User: The target is an ABM domain-containing protein from Bacillales: MIIIHAFLKVEPIHRNEFLEQAKKVTMPSQEEEGNISYQFFEDPEQPNEFVFIEKWKDQAAITYHEQTSHFKTFVSNVPGLLREPLHVELFEAAARQ

The starting binder is this nanobody: EVQLVESGGGVVQPGGSLRLSCAASGSIRGIIFFYWYRQAAGIERELIATISFLGFTEYVDSVKGRFTISRDNSENTMYLQMNSLRAEDTGLYYCAADSNGPPDNPDYWGQGTLVTVSS

Folding the sequences together gives this model.
């Protein structure tokens, strides 16, 4: 299982467009066979700072996700909405035994 | 119009290091995959390293452990750190990029940067 944290610091003037783009990518990503979970959250103490928390079966699932139209649309539209570059963390994880 | 520009090639002794860069310019919207290819004289171009938007990497066996691909998505820029260089690493190094899905043929190509490892 692979866990992704994608951190996004959104320009306040772009908040509504970001939320629209985040919602548009979420449901199609959840429908991918290799997706275990896909959600985004906002820091209540830091307005316009968001994180996507994603769980994927394996690297092949993520490679497929990167090739989908909904991922490509997000990557095309969202970087221009951010105050600084998107930051991604990747973790290899196993279920507790 | 998208242009890829390689830099950082040069002449180096065996065991030396070089760092190649590939900058994308023009009206490209988000590059999903970056590639490094190399071409030795008289040989077909070979794919040697790949990096995805999310940072997943793949290498051919001949460069594993010696070469490291990396990318900066905010600048649409890719790098290749080449260590422990050997004479067989001599060749023209091309960057390539894909924004339209998983083709066997990348959408964009650079002009190449020459790496010479003198014996």
């Amino acid at each position: 299982m692979i866990i992704i944290h994608a951190f996004l610091k959104v320009e306040p003037i772009h908040r509504n467009e970001f939320l629209e783009q985040a919602k548009k990518v979420t449901m199609p990503s959840q429908e991918e066979e290799g997706n275990i979970s896909y959600q985004f959250f906002e820091d209540p103490e830091q307005p316009n700072e968001f994180v996507f928390i994603e769980k994927w079966k394996d690297q092949a699932a993520i490679t497929y996700h990167e090739q989908t139209s909904h991922f490509k649309t997000f990557v095309s539209n969202v970087p221009g909405l951010l105050r600084e570059p998107l930051h991604v963390e990747l973790f290899e994880a196993a279920a507790r035994q | 119009e998208v242009q890829l520009v390689e830099s950082g090639g040069g002449v180096v002794q065996p065991g030396g290091s070089l760092r190649l860069s590939c900058a994308a310019s023009g009206s490209i919207r988000g590059i999903i995959f970056f590639y490094w290819y190399r071409q030795a004289a008289g040989i077909e171009r070979e794919l040697i390293a790949t990096i995805s938007f999310l940072g997943f990497t793949e290498y051919v066996d001949s460069v594993k452990g010696r070469f490291t691909i990396s990318r900066d998505n905010s600048e649409n820029t890719m790098y290749l750190q080449m260590n422990s260089l050997r004479a067989e690493d001599t060749g023209l190094y091309y960057c390539a990029a894909d924004s339209n899905g998983p083709p066997d043929n990348p959408d964009y190509w650079g002009q190449g940067t020459l790496v010479t490892v003198s014996s």

Expert: Every structure and outcome here comes from a prediction of the interface, not from a measurement of binding.

User: With residues numbered sequentially along each chain, the first design is F53M/S99F. The binder's F53, in CDR2, lies against the target's F71 and V75 and makes a backbone hydrogen bond to E66. S99, in CDR3, only grazes the target's K72. What happens?

Expert: Predicted binding is reduced, so the starting sequence remains the parent. The binder cannot be placed reliably enough to read new contacts. Losing an aromatic ring at 53 could loosen the packing, and adding one at 99 could cause crowding, but the two effects cannot be separated.

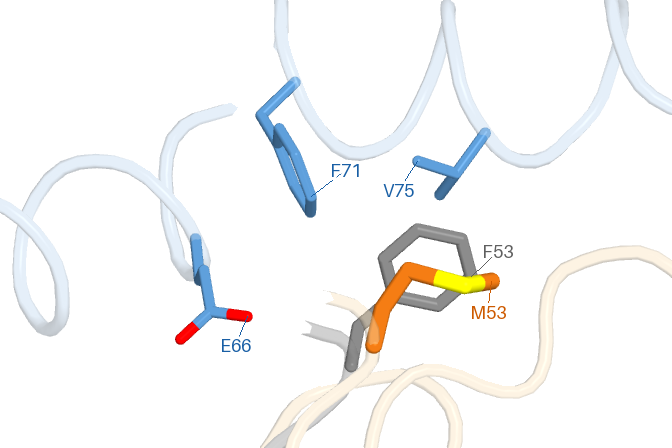
F53M beside target residues E66, F71 and V75, with the old side chain in gray, the new one in orange and the target's residues in blue. Only one of the repeated predictions is pictured each time, with dashes for its possible hydrogen bonds; a bond that most other predictions lack is treated as absent in the text.

User: What about G101D? This CDR3 glycine makes only faint contact with the target's K72.

Expert: Predicted binding is essentially unchanged, and the parent stays. D101 finds no lasting partner, and the binder's framework residue S74 loses its contact with the target's P85. An aspartate might be expected to pair with a nearby lysine, but no steady salt bridge appears.

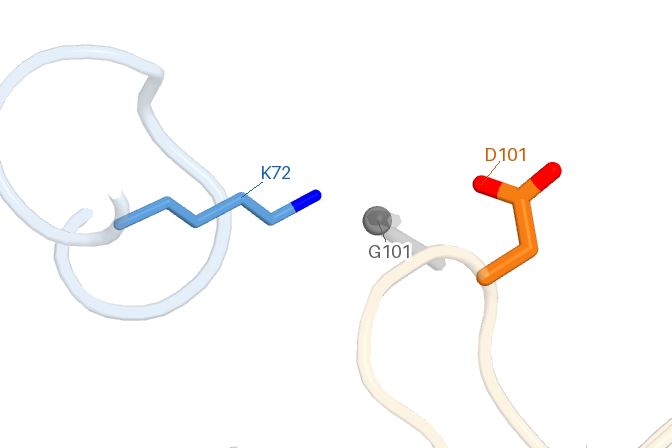
G101D shown with the target's K72.

User: F53H/S99T replaces the ring that rests on the target's F71 and V75, along with the serine near K72. How does it compare?

Expert: It is a far poorer predicted binder than the parent and has no dependable bound arrangement. Histidine is aromatic but much more polar than phenylalanine, which may suit that hydrophobic surface badly. S99T could also contribute.

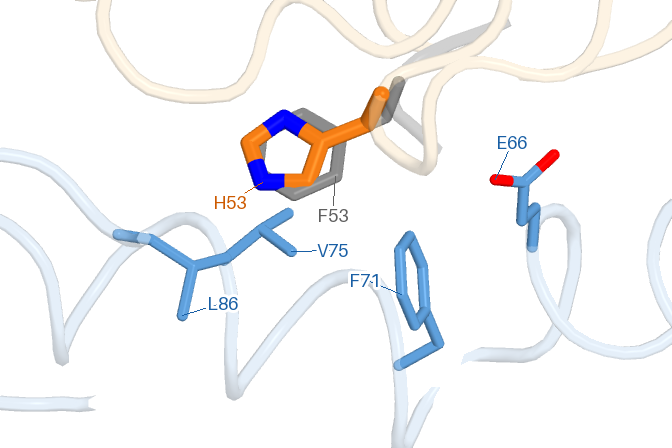
F53H with the target's E66, F71, V75 and L86.

User: Next is F33N/L54W. F33, in CDR1, touches the target's Q67. L54, in CDR2, sits against the target's E66, F71 and V88, and its backbone hydrogen-bonds to E66. What is the result?

Expert: This design is expected to be a much weaker binder, and neither substitution is kept. Its placement is too uncertain to assign contacts. Asparagine gives up a broad packing surface, while tryptophan may be too large for the space leucine fills. Either or both could be responsible.

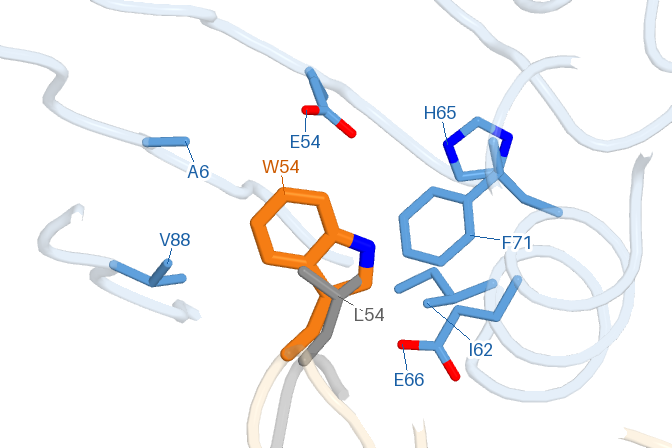
L54W among the target's A6, E54, I62, H65, E66, F71 and V88.

User: In CDR1, R29 leans against the target's S76. What does R29S do?

Expert: Predicted binding is improved, and this design becomes the parent. S29 only brushes the target's V75 and S76, but hydrogen bonds appear in CDR3: from N100 and the backbone of S99 to the target's K72, and from the backbone of P102 to Q67. Removing a long, positive side chain may let the neighboring loop settle closer to K72.

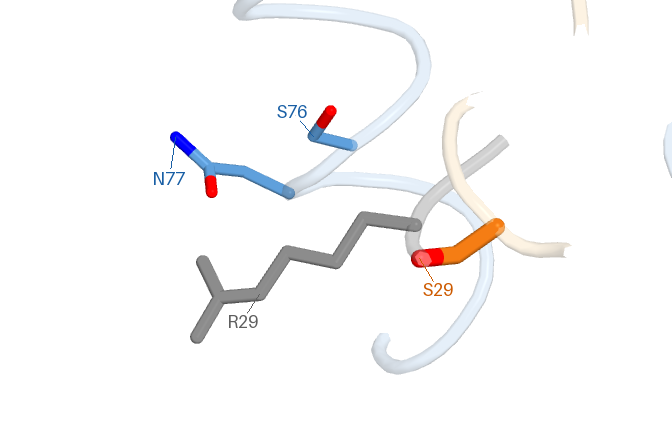
R29S next to the target's S76 and N77.

User: P102D changes the CDR3 proline whose backbone now bonds to the target's Q67. How does it fare?

Expert: Predicted binding stays about level, so the R29S parent is retained. D102 has no persistent contact with the target, while the binder's S29 gains packing against the target's S76, and F33 against T63. Those gains may offset the missing hydrogen bond.

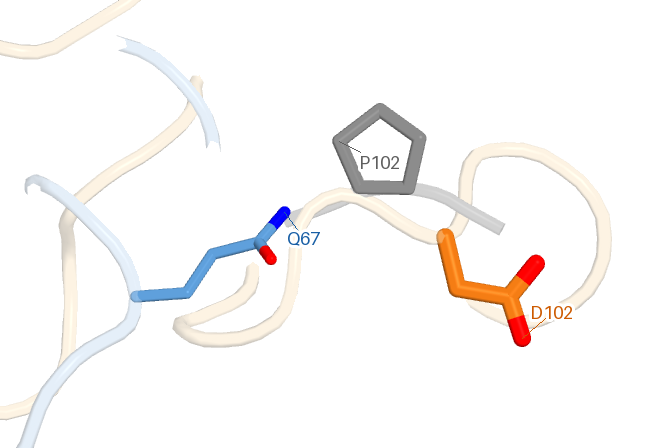
P102D shown with the target's Q67.

User: In this parent, F53 contacts the target's F71, V75 and L86 and keeps its backbone bond to E66. What follows from F53G?

Expert: Predicted binding is sharply reduced, and no reliable complex emerges. Glycine could in principle make the same backbone bond, but it has no side chain to cover the hydrophobic patch. Its flexibility may also loosen CDR2.

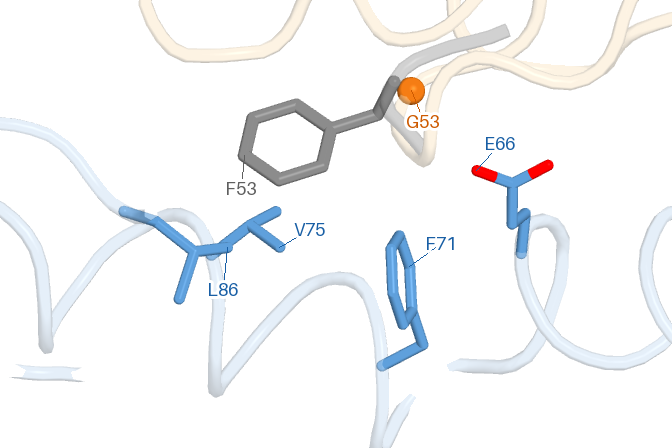
F53G facing the target's E66, F71, V75 and L86.

User: The adjacent CDR2 residue, S52, forms a hydrogen bond with the target's E66. What about S52K?

Expert: The lysine design is a poorer predicted binder, so serine stays. K52 bonds to the target's T63 in place of E66. Although its charge complements glutamate, lysine is probably too long to engage a partner that is already within reach of a serine.

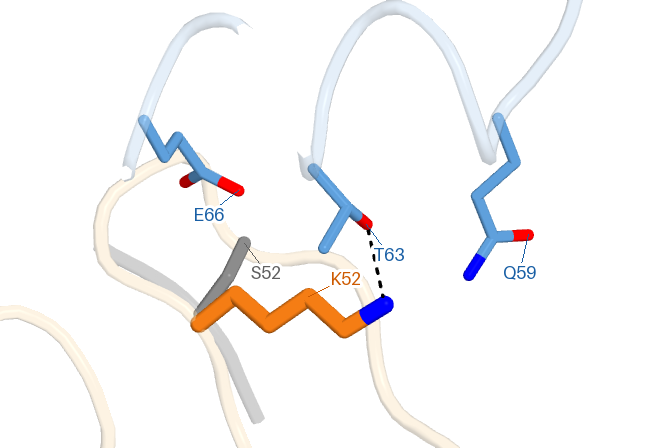
S52K with the target's Q59, T63 and E66.

User: F53R puts arginine where the ring meets the target's F71, V75 and L86. How does that turn out?

Expert: A much weaker binder than the parent is expected, with no trustworthy picture of its contacts. Arginine has plenty of bulk, but burying its charged end against nonpolar side chains would likely be costly.

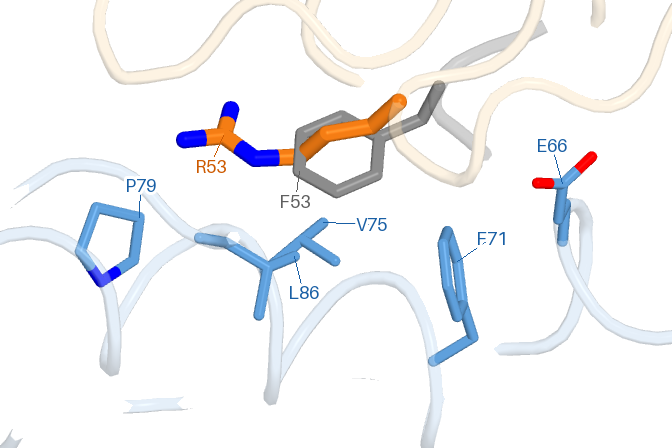
F53R beside the target's E66, F71, V75, P79 and L86.

User: And F53N, which offers a neutral amide to the same target residues?

Expert: This is a far poorer predicted binder too, and its position on the target is unresolved. Asparagine is both smaller and more polar than phenylalanine. Taken together, the substitutions at 53 suggest that this patch needs a large, nonpolar ring, and the parent keeps F53.

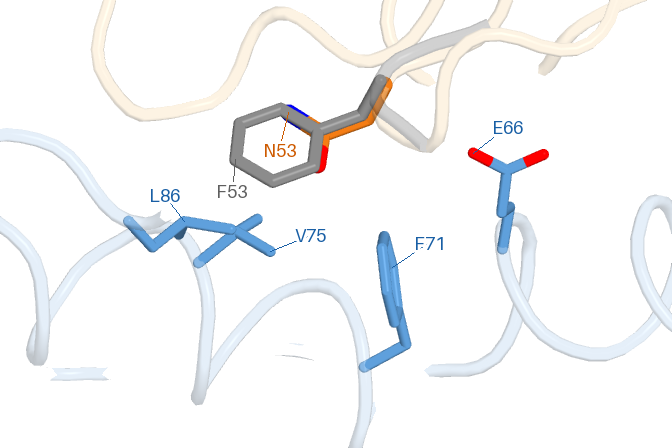
F53N near the target's E66, F71, V75 and L86.

User: Farther along CDR2, F56 rests against the target's I2, Q59, I62 and L90. What is the effect of F56L?

Expert: It gives a better predicted binder, making R29S/F56L the parent. L56 keeps the contacts with the target's Q59, I62 and L90 but no longer reaches I2. Leucine remains hydrophobic and may fit more comfortably between the target's helix and strand, so a good fit seems to matter more here than touching additional residues.

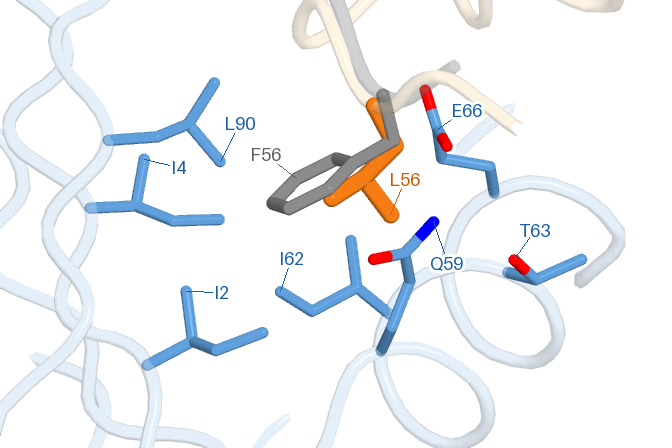
F56L among the target's I2, I4, Q59, I62, T63, E66 and L90.

User: I32, in CDR1, currently lies against the target's F71 and V75. How does I32F compare?

Expert: Predicted binding is reduced, and isoleucine is retained. F32 touches the target's K72 and V75 but loses F71. The larger, rigid ring probably cannot tuck in where the branched side chain does.

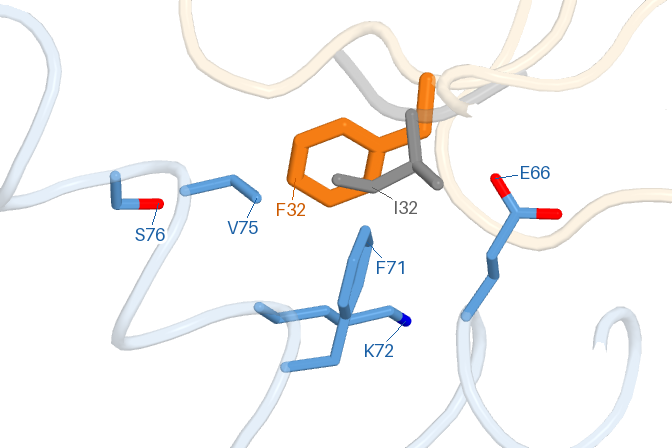
I32F with the target's E66, F71, K72, V75 and S76.

User: G55N/L56W alters neighboring CDR2 residues. G55 just skims the target's L90, while L56 contacts Q59, I62 and L90. What happens to this design?

Expert: It is expected to be a weaker binder, and the parent stands. N55 hydrogen-bonds to the backbone of the target's V88. W56 lies against the target's I2, Q59 and L90 and bonds to Q59, but leaves I62. Elsewhere, the binder's L54 gains contact with the target's I4, while the binder's T57 loses a backbone bond to Q59. The added bulk or the loss of glycine may distort the loop enough to outweigh the new contacts, though neither substitution can be singled out.

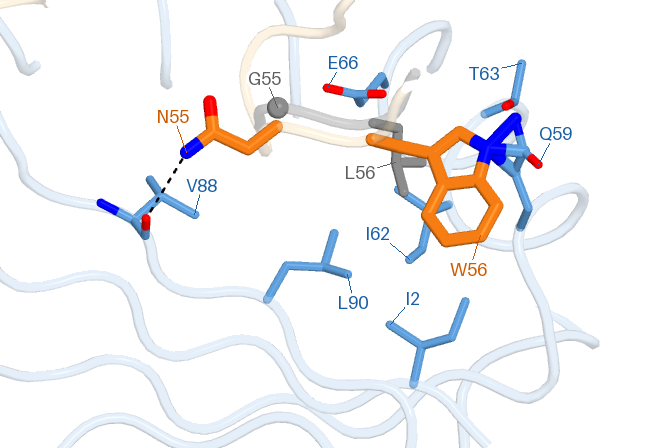
G55N/L56W beside the target's I2, Q59, I62, T63, E66, V88 and L90.

User: S52Y replaces the serine that hydrogen-bonds to the target's E66 with another hydroxyl-bearing residue. What is the outcome?

Expert: Predicted binding is greatly reduced. Y52 presses against the target's T63 and E66 without making the hydrogen bond. The binder's I32 and F33 gain contacts with the target's K72 and E66, respectively, but CDR3 loses the bonds from N100 to Q67 and K72 and from P102 to Q67. As with lysine, the site appears too tight for a long side chain, and the ring may push the binder out of position. S52 stays.

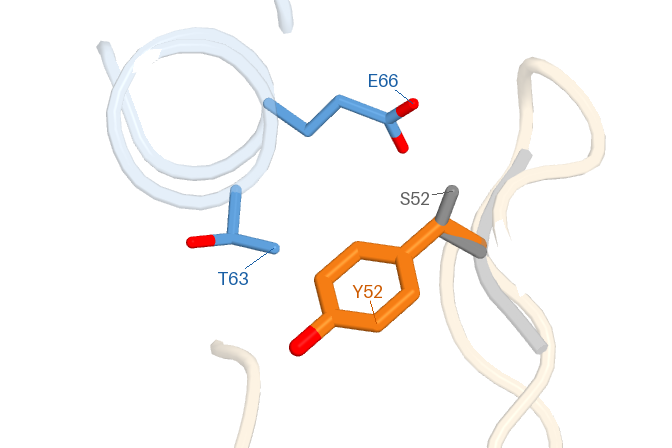
S52Y shown with the target's T63 and E66.

User: Consider F34M/P102D. F34, in CDR1, has no consistent contact with the target, and the backbone of P102 bonds to the target's Q67. How does the pair do?

Expert: The pair is expected to make a stronger binder, and both substitutions join the parent. Neither M34 nor D102 steadily touches the target. The binder's F33 gains contact with the target's E66 and I32 loses V75, which does not readily explain the result. Since P102D alone makes little difference in an earlier parent, F34M may help by adjusting how CDR1 sits, but no design tests it separately.

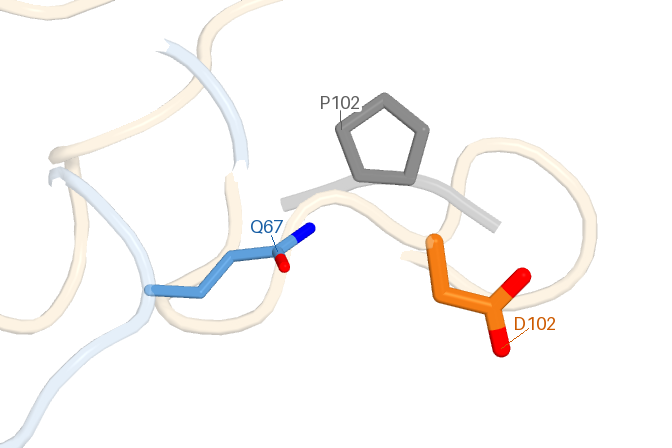
P102D next to the target's Q67.

User: E58, in CDR2, lightly touches the target's Q59. What does E58H do?

Expert: Predicted binding is about the same, and the substitution is not carried forward. H58 makes no stable contact with the target, consistent with a position at the edge of the interface.

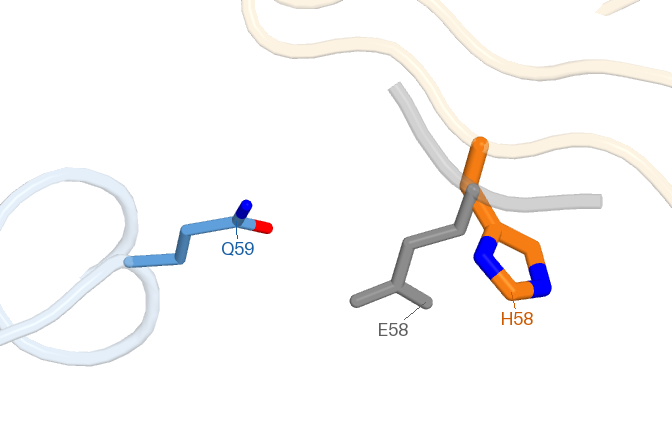
E58H shown with the target's Q59.

User: Which design ranks highest overall?

Expert: R29S/F34M/F56L/P102D does. It is a far better predicted binder than the starting nanobody, and its interface is modelled with confidence.

Its sequence is: EVQLVESGGGVVQPGGSLRLSCAASGSISGIIFMYWYRQAAGIERELIATISFLGLTEYVDSVKGRFTISRDNSENTMYLQMNSLRAEDTGLYYCAADSNGDPDNPDYWGQGTLVTVSS

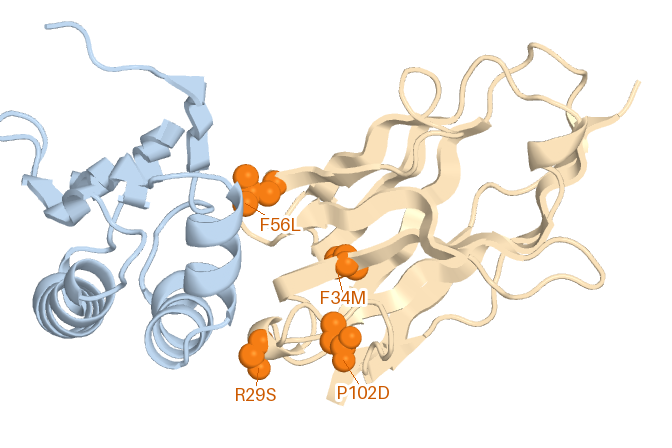
The whole final complex, with the target in pale blue, the binder in pale orange and the side chains that differ from the start as orange spheres.

User: What does this target want from a binder?

Expert: The predictions favor an interface built around CDR2, which holds the target's E66 through a small serine at 52 and the backbone of 53 and 54. Hydrophobic side chains surround those bonds: phenylalanine at 53 against the target's F71 and V75, leucine at 54 against F71 and V88, and leucine at 56 against Q59, I62 and L90.

In CDR1, they favor serine over arginine at 29 and isoleucine over phenylalanine at 32, with F33 covering the target's T63, E66 and Q67. CDR3 adds hydrogen bonds to the target's K72 and Q67 through S99 and N100, while the substitutions at binder positions 58, 101 and 102 matter little on their own.

They argue against replacing F53, especially with a tiny, polar or charged residue, against long or bulky side chains at 52, and against aromatic rings at 32 and 56, where branched aliphatic side chains appear to fit better.